Designing a minibinder against a bacterial YlxP-like protein

The target is a bacterial YlxP-like protein. The site combines an exposed strand near its C-terminus, nearby residues of other strands and part of a helix.

Target sequence: MKNNTCIIGSLVFEIEIPDAFSLKEKRRVLNSLKTKIKNKFNVSISEIGEKDIWNRSVLAVVTVSDSRNFVDEILQKVVNFFENFAYINILSIREEIL

Starting binder, 84 residues: MEVVVMPIKRDDPEVVLEAIDLLDDEGVSMVKLVASPTSILYLWIEERGGQEWVYIRSNRGTLVRVLLDRPEAIVEAVDELVAQ

Structure prediction before any mutation:
């Protein structure tokens, strides 16, 4: 049996959306962010917490590769993207590479 | 660089707050929080994007960063990693 390398990288962002005053406005911001992330990076992204709070969200991002360096590189690029996305403030980031 | 080593338990906010004070106010470069011989957290501060962040690295490979001005969130993050 061959052993295959499987490196899984994850990010969990806690964010504020300071200019959202309804769940509809929050959803518009999050859908824009998710769409741009999916178009630019080979990742899965989902809201995993604070769904019912209009100015907060917890977003998870996951990627997989056979290369630890590639996973690390993608996670850094995703973090940079979140940092430059104008409508949110990042409150915390949790990163794991398995 | 100056490193301070402190023991820590589950639900130990005073140790975490002291670690933050050491990093922010006392010129300490890093704090090692030792929960057990196999559970160690490394804490330090870095500036990024004009804000100061507390970085928390576990010896199990998790990295968390939290804004320095959110001490309750830092306490929560440390407690979760100690429990890991």
């Amino acid at each position: 049996m061959k052993n295959n390398t499987c490196i899984i990288g994850s990010l969990v962002f806690e964010i504020e959306i300071p200019d959202a005053f309804s769940l509809k406005e929050k959803r518009r911001v999050l859908n824009s962010l998710k769409t741009k992330i999916k178009n630019k990076f080979n990742v899965s992204i989902s809201e995993i917490g604070e769904k019912d709070i209009w100015n907060r969200s917890v977003l998870a991002v996951v990627t997989v590769s056979d290369s630890r360096n590639f996973v690390d590189e993608i996670l850094q690029k995703v973090v940079n993207f979140f940092e430059n996305f104008a409508y949110i403030n990042i409150l915390s980031i949790r990163e794991e590479i398995l | 660089m100056e490193v301070v080593v402190m023991p820590i338990k589950r639900d130990d906010p005073e140790v975490v707050l002291e670690a933050i004070d050491l990093l922010d106010d006392e010129g300490v470069s890093m704090v090692k929080l030792v929960a057990s011989p196999t559970s160690i957290l490394y804490l330090w501060i870095e500036e990024r994007g004009g804000q100061e962040w507390v970085y928390i690295r576990s010896n199990r490979g998790t990295l968390v960063r939290v804004l320095l001005d959110r001490p309750e969130a830092i306490v929560e993050a440390v407690d979760e990693l100690v429990a890991q």

All structures and changes in binding here are computed, not measured.

At the start, the binder's fifth strand pairs with the target, Leu63 and Arg65 making backbone hydrogen bonds to target Glu95 and Ile93. Binder Arg48, Arg70 and Glu80 form salt bridges with target Glu83, Glu14 and Arg94, respectively. Each variant is built on the current lead, the best design so far, and its substitutions carry forward only if it takes over.

Problem: Does I45M/R60S/V66I/A73E disrupt the binder's association with the target?

Solution: Yes, predicted association weakens. Binder Ile66 rests against target Ser92 as valine did, and positions 45 and 60 make no lasting contact. Glu73, in the binder's second helix, brings negative charge near target Glu14, while binder Arg70 loses its hydrogen bond to the target's Leu91 backbone. Repulsion is a plausible cause.

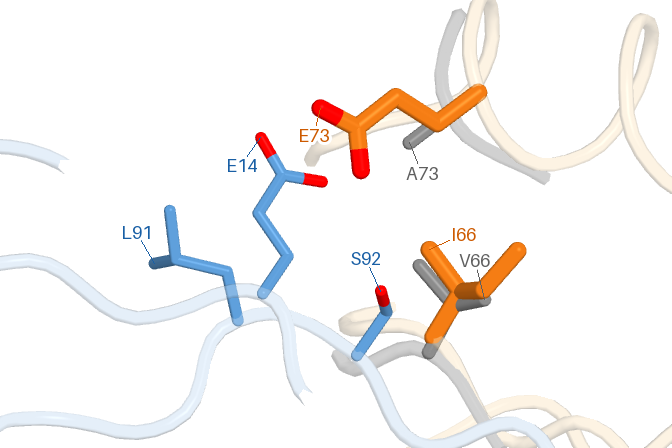
V66I/A73E near target Glu14, Leu91 and Ser92, with old side chains gray, new ones orange and target residues blue. Here and below, any dashes link polar atoms that lie close in one sampled model; the text goes by what most predictions agree on, which may be fewer bonds.

Problem: How does R48Q/R65H/L81F fare compared with the current lead?

Solution: It is predicted to fare far worse. No reliable binding arrangement emerges, so the new contacts are unknown. Neutral glutamine on the binder's third strand cannot keep Arg48's salt bridge to target Glu83, which may contribute.

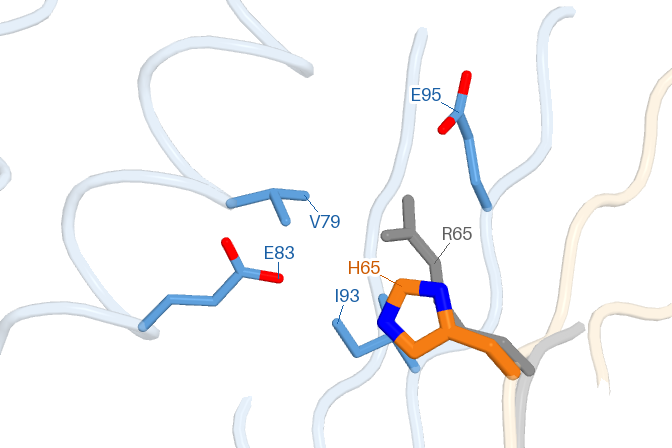
R65H beside target Val79, Glu83, Ile93 and Glu95.

Problem: Were the binder to carry R48H/G61R/R65Q, how would it fare?

Solution: Worse than the current lead, by prediction. Binder Arg61 extends the strand pairing to target Ile97, and Gln65 keeps the contacts with target Ile93. However, binder His48 offers target Glu83 a hydrogen bond and packing in place of a salt bridge. The lost charge attraction may outweigh the longer pairing.

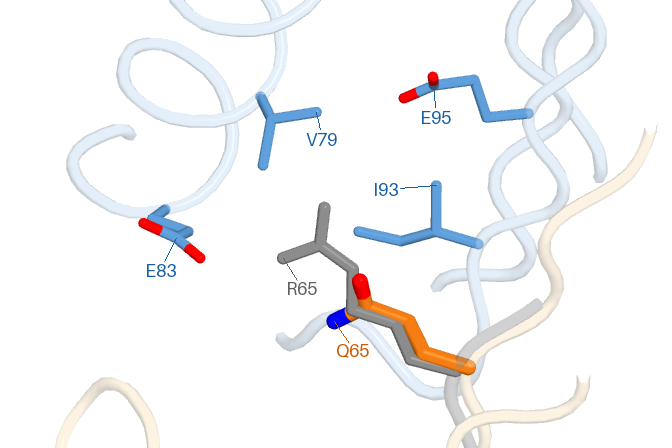
R65Q beside target Val79, Glu83, Ile93 and Glu95.

Problem: With L63D/V64I/E80L/L81M, would the binder hold the target more firmly?

Solution: No, less firmly in the model. Binder Asp63 keeps the backbone bond to target Glu95, and Ile64, like valine, lies against target Arg94. In the binder's second helix, Leu80 only grazes that arginine, so losing glutamate's salt bridge is a likely cost.

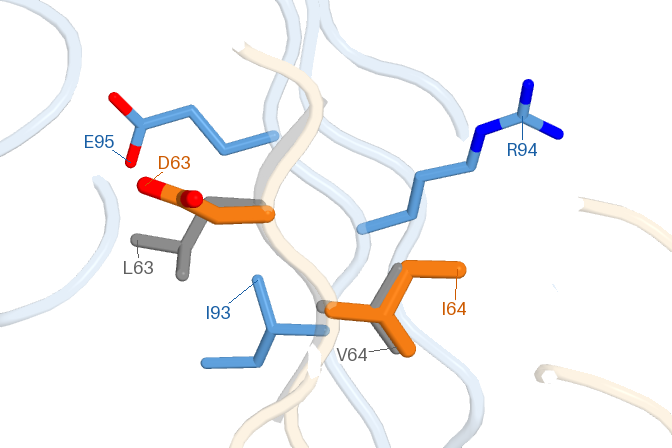
L63D/V64I with target Ile93, Arg94 and Glu95.

Problem: Does D25E/V64I/V66T disrupt association with the target?

Solution: No, predicted association improves, and this variant becomes the current lead. Binder Thr66 keeps valine's branched shape and its contact with target Ser92, while adding a hydrogen bond to the target's Leu91 backbone. That may help, though it is not tested alone. Binder Ile64 still meets target Arg94, and position 25 stays out of steady contact.

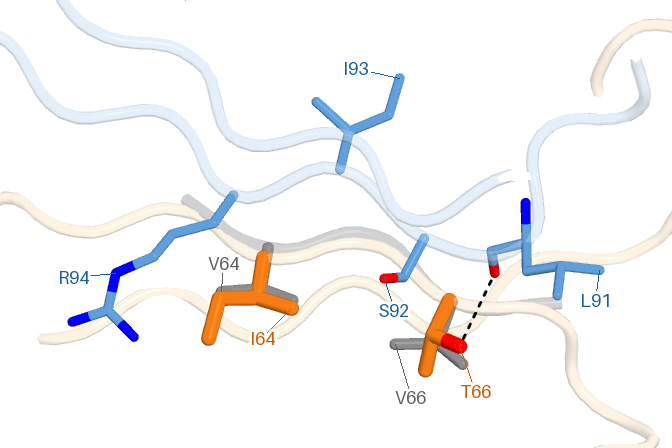
V64I/V66T along target Leu91, Ser92, Ile93 and Arg94.

Problem: How does D11R/W53Y/T66I compare with the current lead?

Solution: It fares better in the prediction and takes over. On the binder's fourth strand, tryptophan's packing against target Ile90 and Leu91 gives way to a hydrogen bond from Tyr53 to the target's Ile90 backbone. Binder Ile66 gives up threonine's hydrogen bond but still touches target Ser92, and binder Arg11 has no steady partner. The tyrosine hydroxyl may suit the exposed backbone, though the credit cannot be divided.

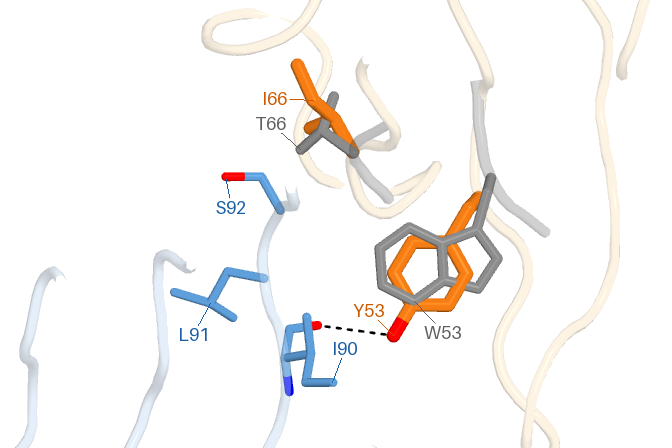
W53Y/T66I with target Ile90, Leu91 and Ser92.

Problem: If the binder carried L63Y/E80D/Q84Y, how would it fare?

Solution: It is expected to fare worse. Binder Tyr63 adds packing against target Glu95, but Asp80 and Tyr84 both lose touch with target Arg94, and binder Arg70 loses its bond to the target's Leu91 backbone. Aspartate keeps glutamate's charge yet seems too short for the salt bridge.

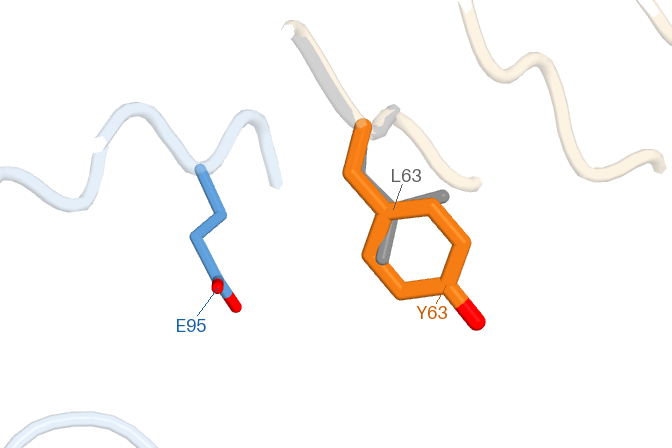
L63Y beside target Glu95.

Problem: Would G61P/L63V/L67Y give the binder a firmer hold?

Solution: No, the predicted hold is far weaker. All three substitutions lie in the binder's pairing strand, where the current lead's Leu67 both rests against target Leu91 and bonds to its backbone. The variant cannot be placed with confidence. Proline may distort the strand, or tyrosine may crowd it.

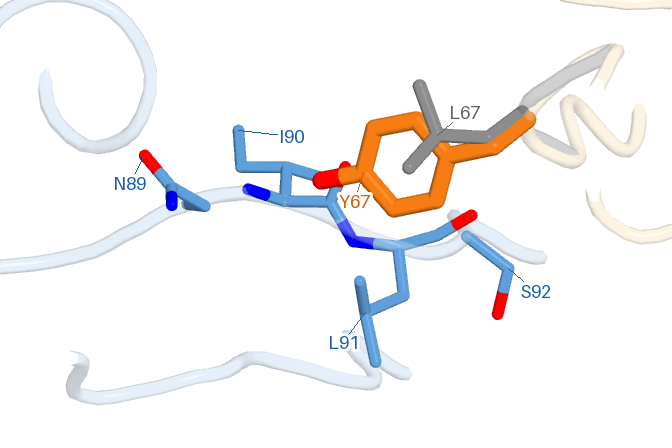
L67Y, overlaid on the earlier design's pose, with target Asn89, Ile90, Leu91 and Ser92.

Problem: Does L63R/R65T/R70H disrupt the binder's association?

Solution: Yes, severely, according to the prediction. The backbone bonds at binder positions 63 and 65 survive, and Arg63 adds packing against target Glu95. But binder Thr65 loses the packing on target Ile93 and the salt bridge that Arg65 makes to target Glu83 in the current lead. In the binder's loop, His70 loses the bridge to target Glu14 and only brushes target Leu91. Strand pairing alone appears insufficient.

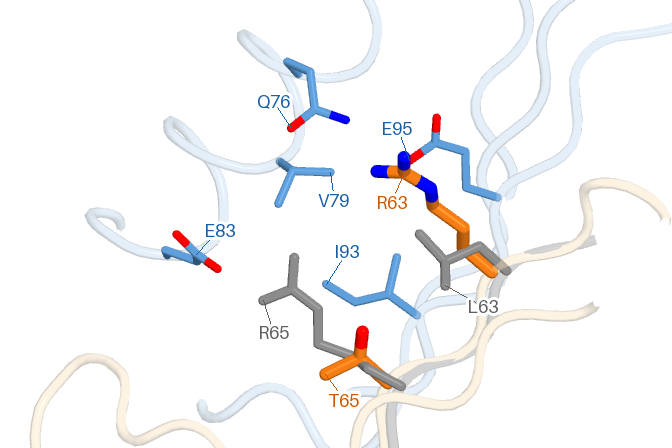
L63R/R65T with target Gln76, Val79, Glu83, Ile93 and Glu95.

Problem: How does L63P/I66L/R70K measure up to the current lead?

Solution: It is computed to fare far worse, with no dependable model of the complex. Proline lacks an amide hydrogen, so it probably disturbs the backbone pairing between binder position 63 and target Glu95. Binder Lys70 stays positive but may not reproduce arginine's hydrogen bonding.

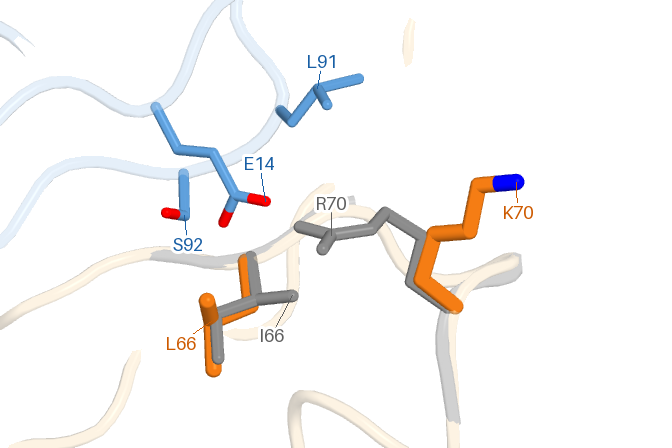
I66L/R70K, overlaid on the earlier design's pose, with target Glu14, Leu91 and Ser92.

Problem: Were the binder to carry I64M/R65Y/I66H, how would it do?

Solution: Far worse than the current lead, by prediction. Its position on the target is uncertain. Plausibly, it suffers from losing the strand-favoring isoleucines that meet target Arg94 and Ser92, along with the positive charge facing target Glu83.

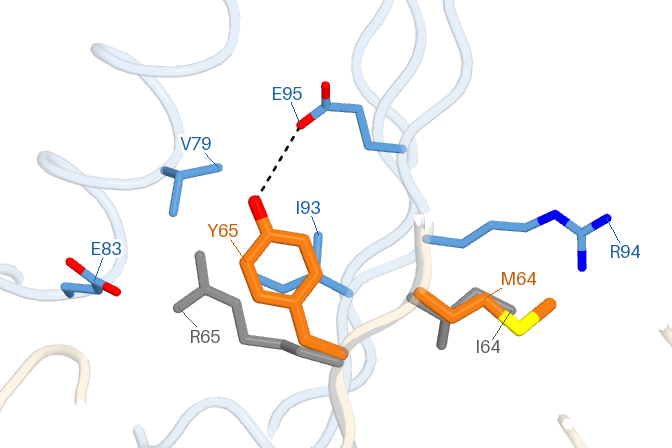
I64M/R65Y with target Glu83, Ile93, Arg94 and Glu95.

Problem: With R65L/E80Y/L81I, would the binder grip more firmly?

Solution: No, much less firmly in the model. Binder Leu65 keeps the backbone bond and packing with target Ile93, and Tyr80 leans on target Arg94, while binder Ile81 makes no steady contact. The salt bridges from binder positions 65 and 80 are both gone, suggesting that packing does not replace charge pairing here.

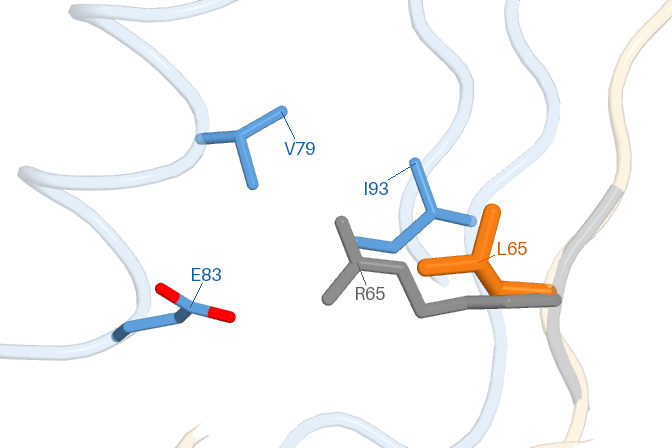
R65L beside target Val79, Glu83 and Ile93.

Problem: Does I64M/R65Y/L67Y/E80W disrupt association?

Solution: Yes, predicted association falls sharply. The modelled complex is too uncertain to read contacts from, but aromatic side chains at binder positions 65 and 80 cannot keep the salt bridges to target Glu83 and Arg94, which probably contributes.

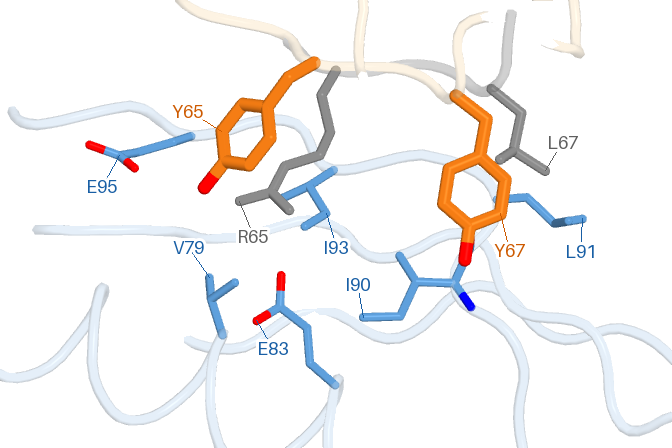
R65Y/L67Y with target Glu83, Ile90, Leu91 and Ile93.

Problem: Briefly, how does R48H/I66Y/L81S fare against the current lead?

Solution: It is predicted to fare far worse, and finds no convincing fit. Binder His48, likely neutral, is a poor stand-in for the arginine paired with target Glu83, and Tyr66 may be too bulky for isoleucine's place against target Ser92.

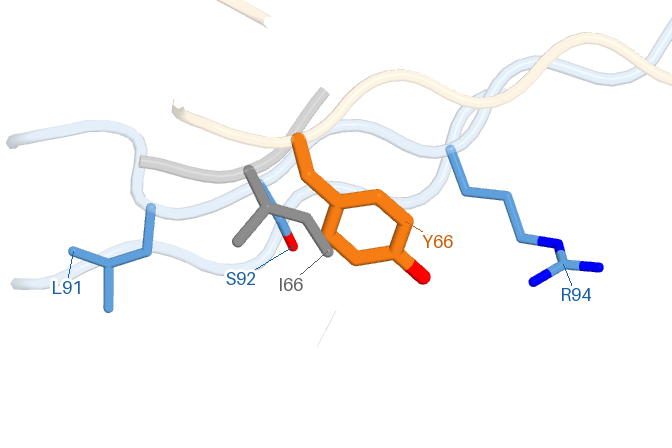
I66Y with target Leu91, Ser92 and Arg94.

Problem: How would a binder carrying R48Y/R65F/R70F fare?

Solution: The expected result is far worse, with no trustworthy placement. Aromatic rings replace the arginines that pair with target Glu83 and Glu14, presumably leaving those acidic side chains without charged partners on the binder.

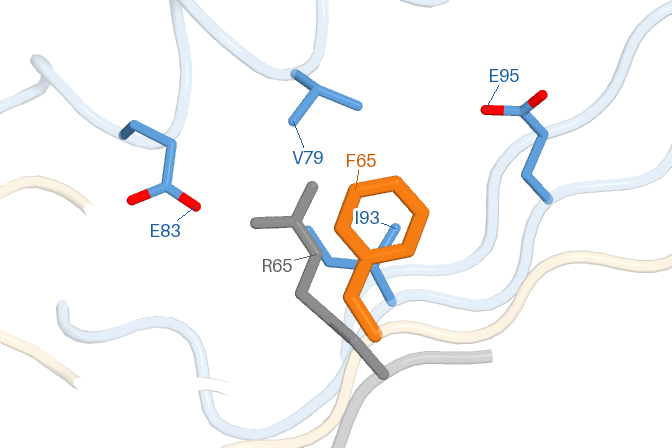
R65F beside target Val79, Glu83, Ile93 and Glu95.

Problem: With M6L/I40V/G49Q/L67Q, would the binder hold on more firmly?

Solution: Yes, the predicted hold is firmer, and these substitutions are kept. Binder Gln67 retains leucine's packing and backbone bond with target Leu91 and adds a hydrogen bond to the target's Ile90 backbone. Gln49, in a binder loop, lightly brushes target Glu83 and Asn84, while binder positions 6 and 40 make no lasting contact. The added bond is a plausible source of the gain, though no variant isolates it.

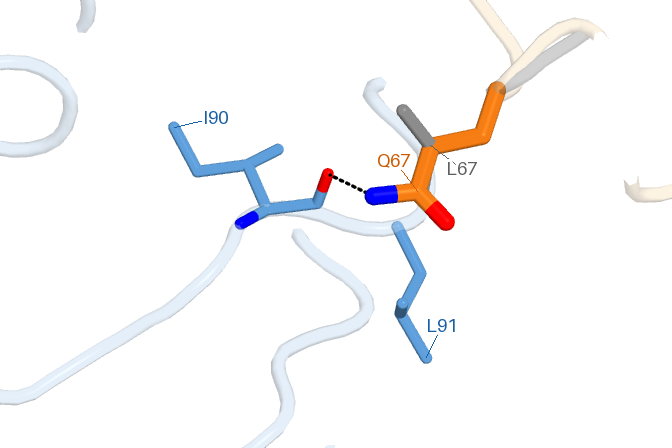
L67Q beside target Ile90 and Leu91.

This last variant is the best overall and is predicted to bind far better than the starting design. It carries M6L/D11R/D25E/I40V/G49Q/W53Y/V64I/V66I/L67Q.

Final sequence: MEVVVLPIKRRDPEVVLEAIDLLDEEGVSMVKLVASPTSVLYLWIEERQGQEYVYIRSNRGTLIRIQLDRPEAIVEAVDELVAQ

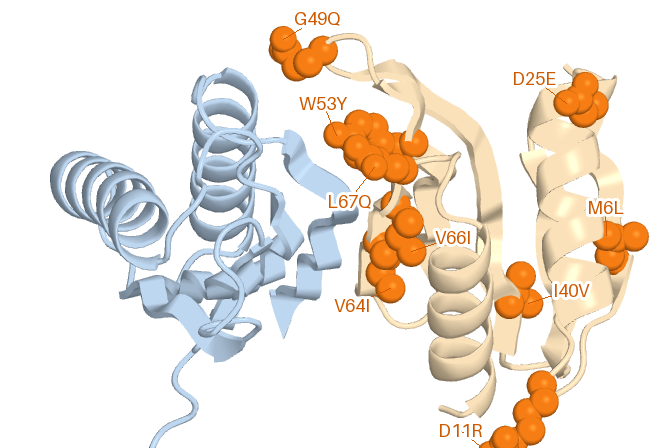
The whole final complex, target pale blue and binder pale orange, with side chains that differ from the start as orange spheres.

The predictions favor a binder strand, spanning positions 62 to 67, that pairs along target Leu91 to Glu96 and is flanked by complementary charges. Binder Arg48 and Arg65 meet target Glu83, Arg70 meets target Glu14, and Glu80 reaches target Arg94. Every variant replacing one of these charged residues fares worse, although each also changes something else.

They also favor compact, branched side chains at binder positions 64 and 66, and hydrogen-bonding ones, such as Tyr53 and Gln67, that reach the target's Ile90 backbone. With the same caution about combined substitutions, they argue against proline or aromatic rings in the pairing strand, replacing binder Leu63, shortening binder Glu80, and placing negative charge beside target Glu14.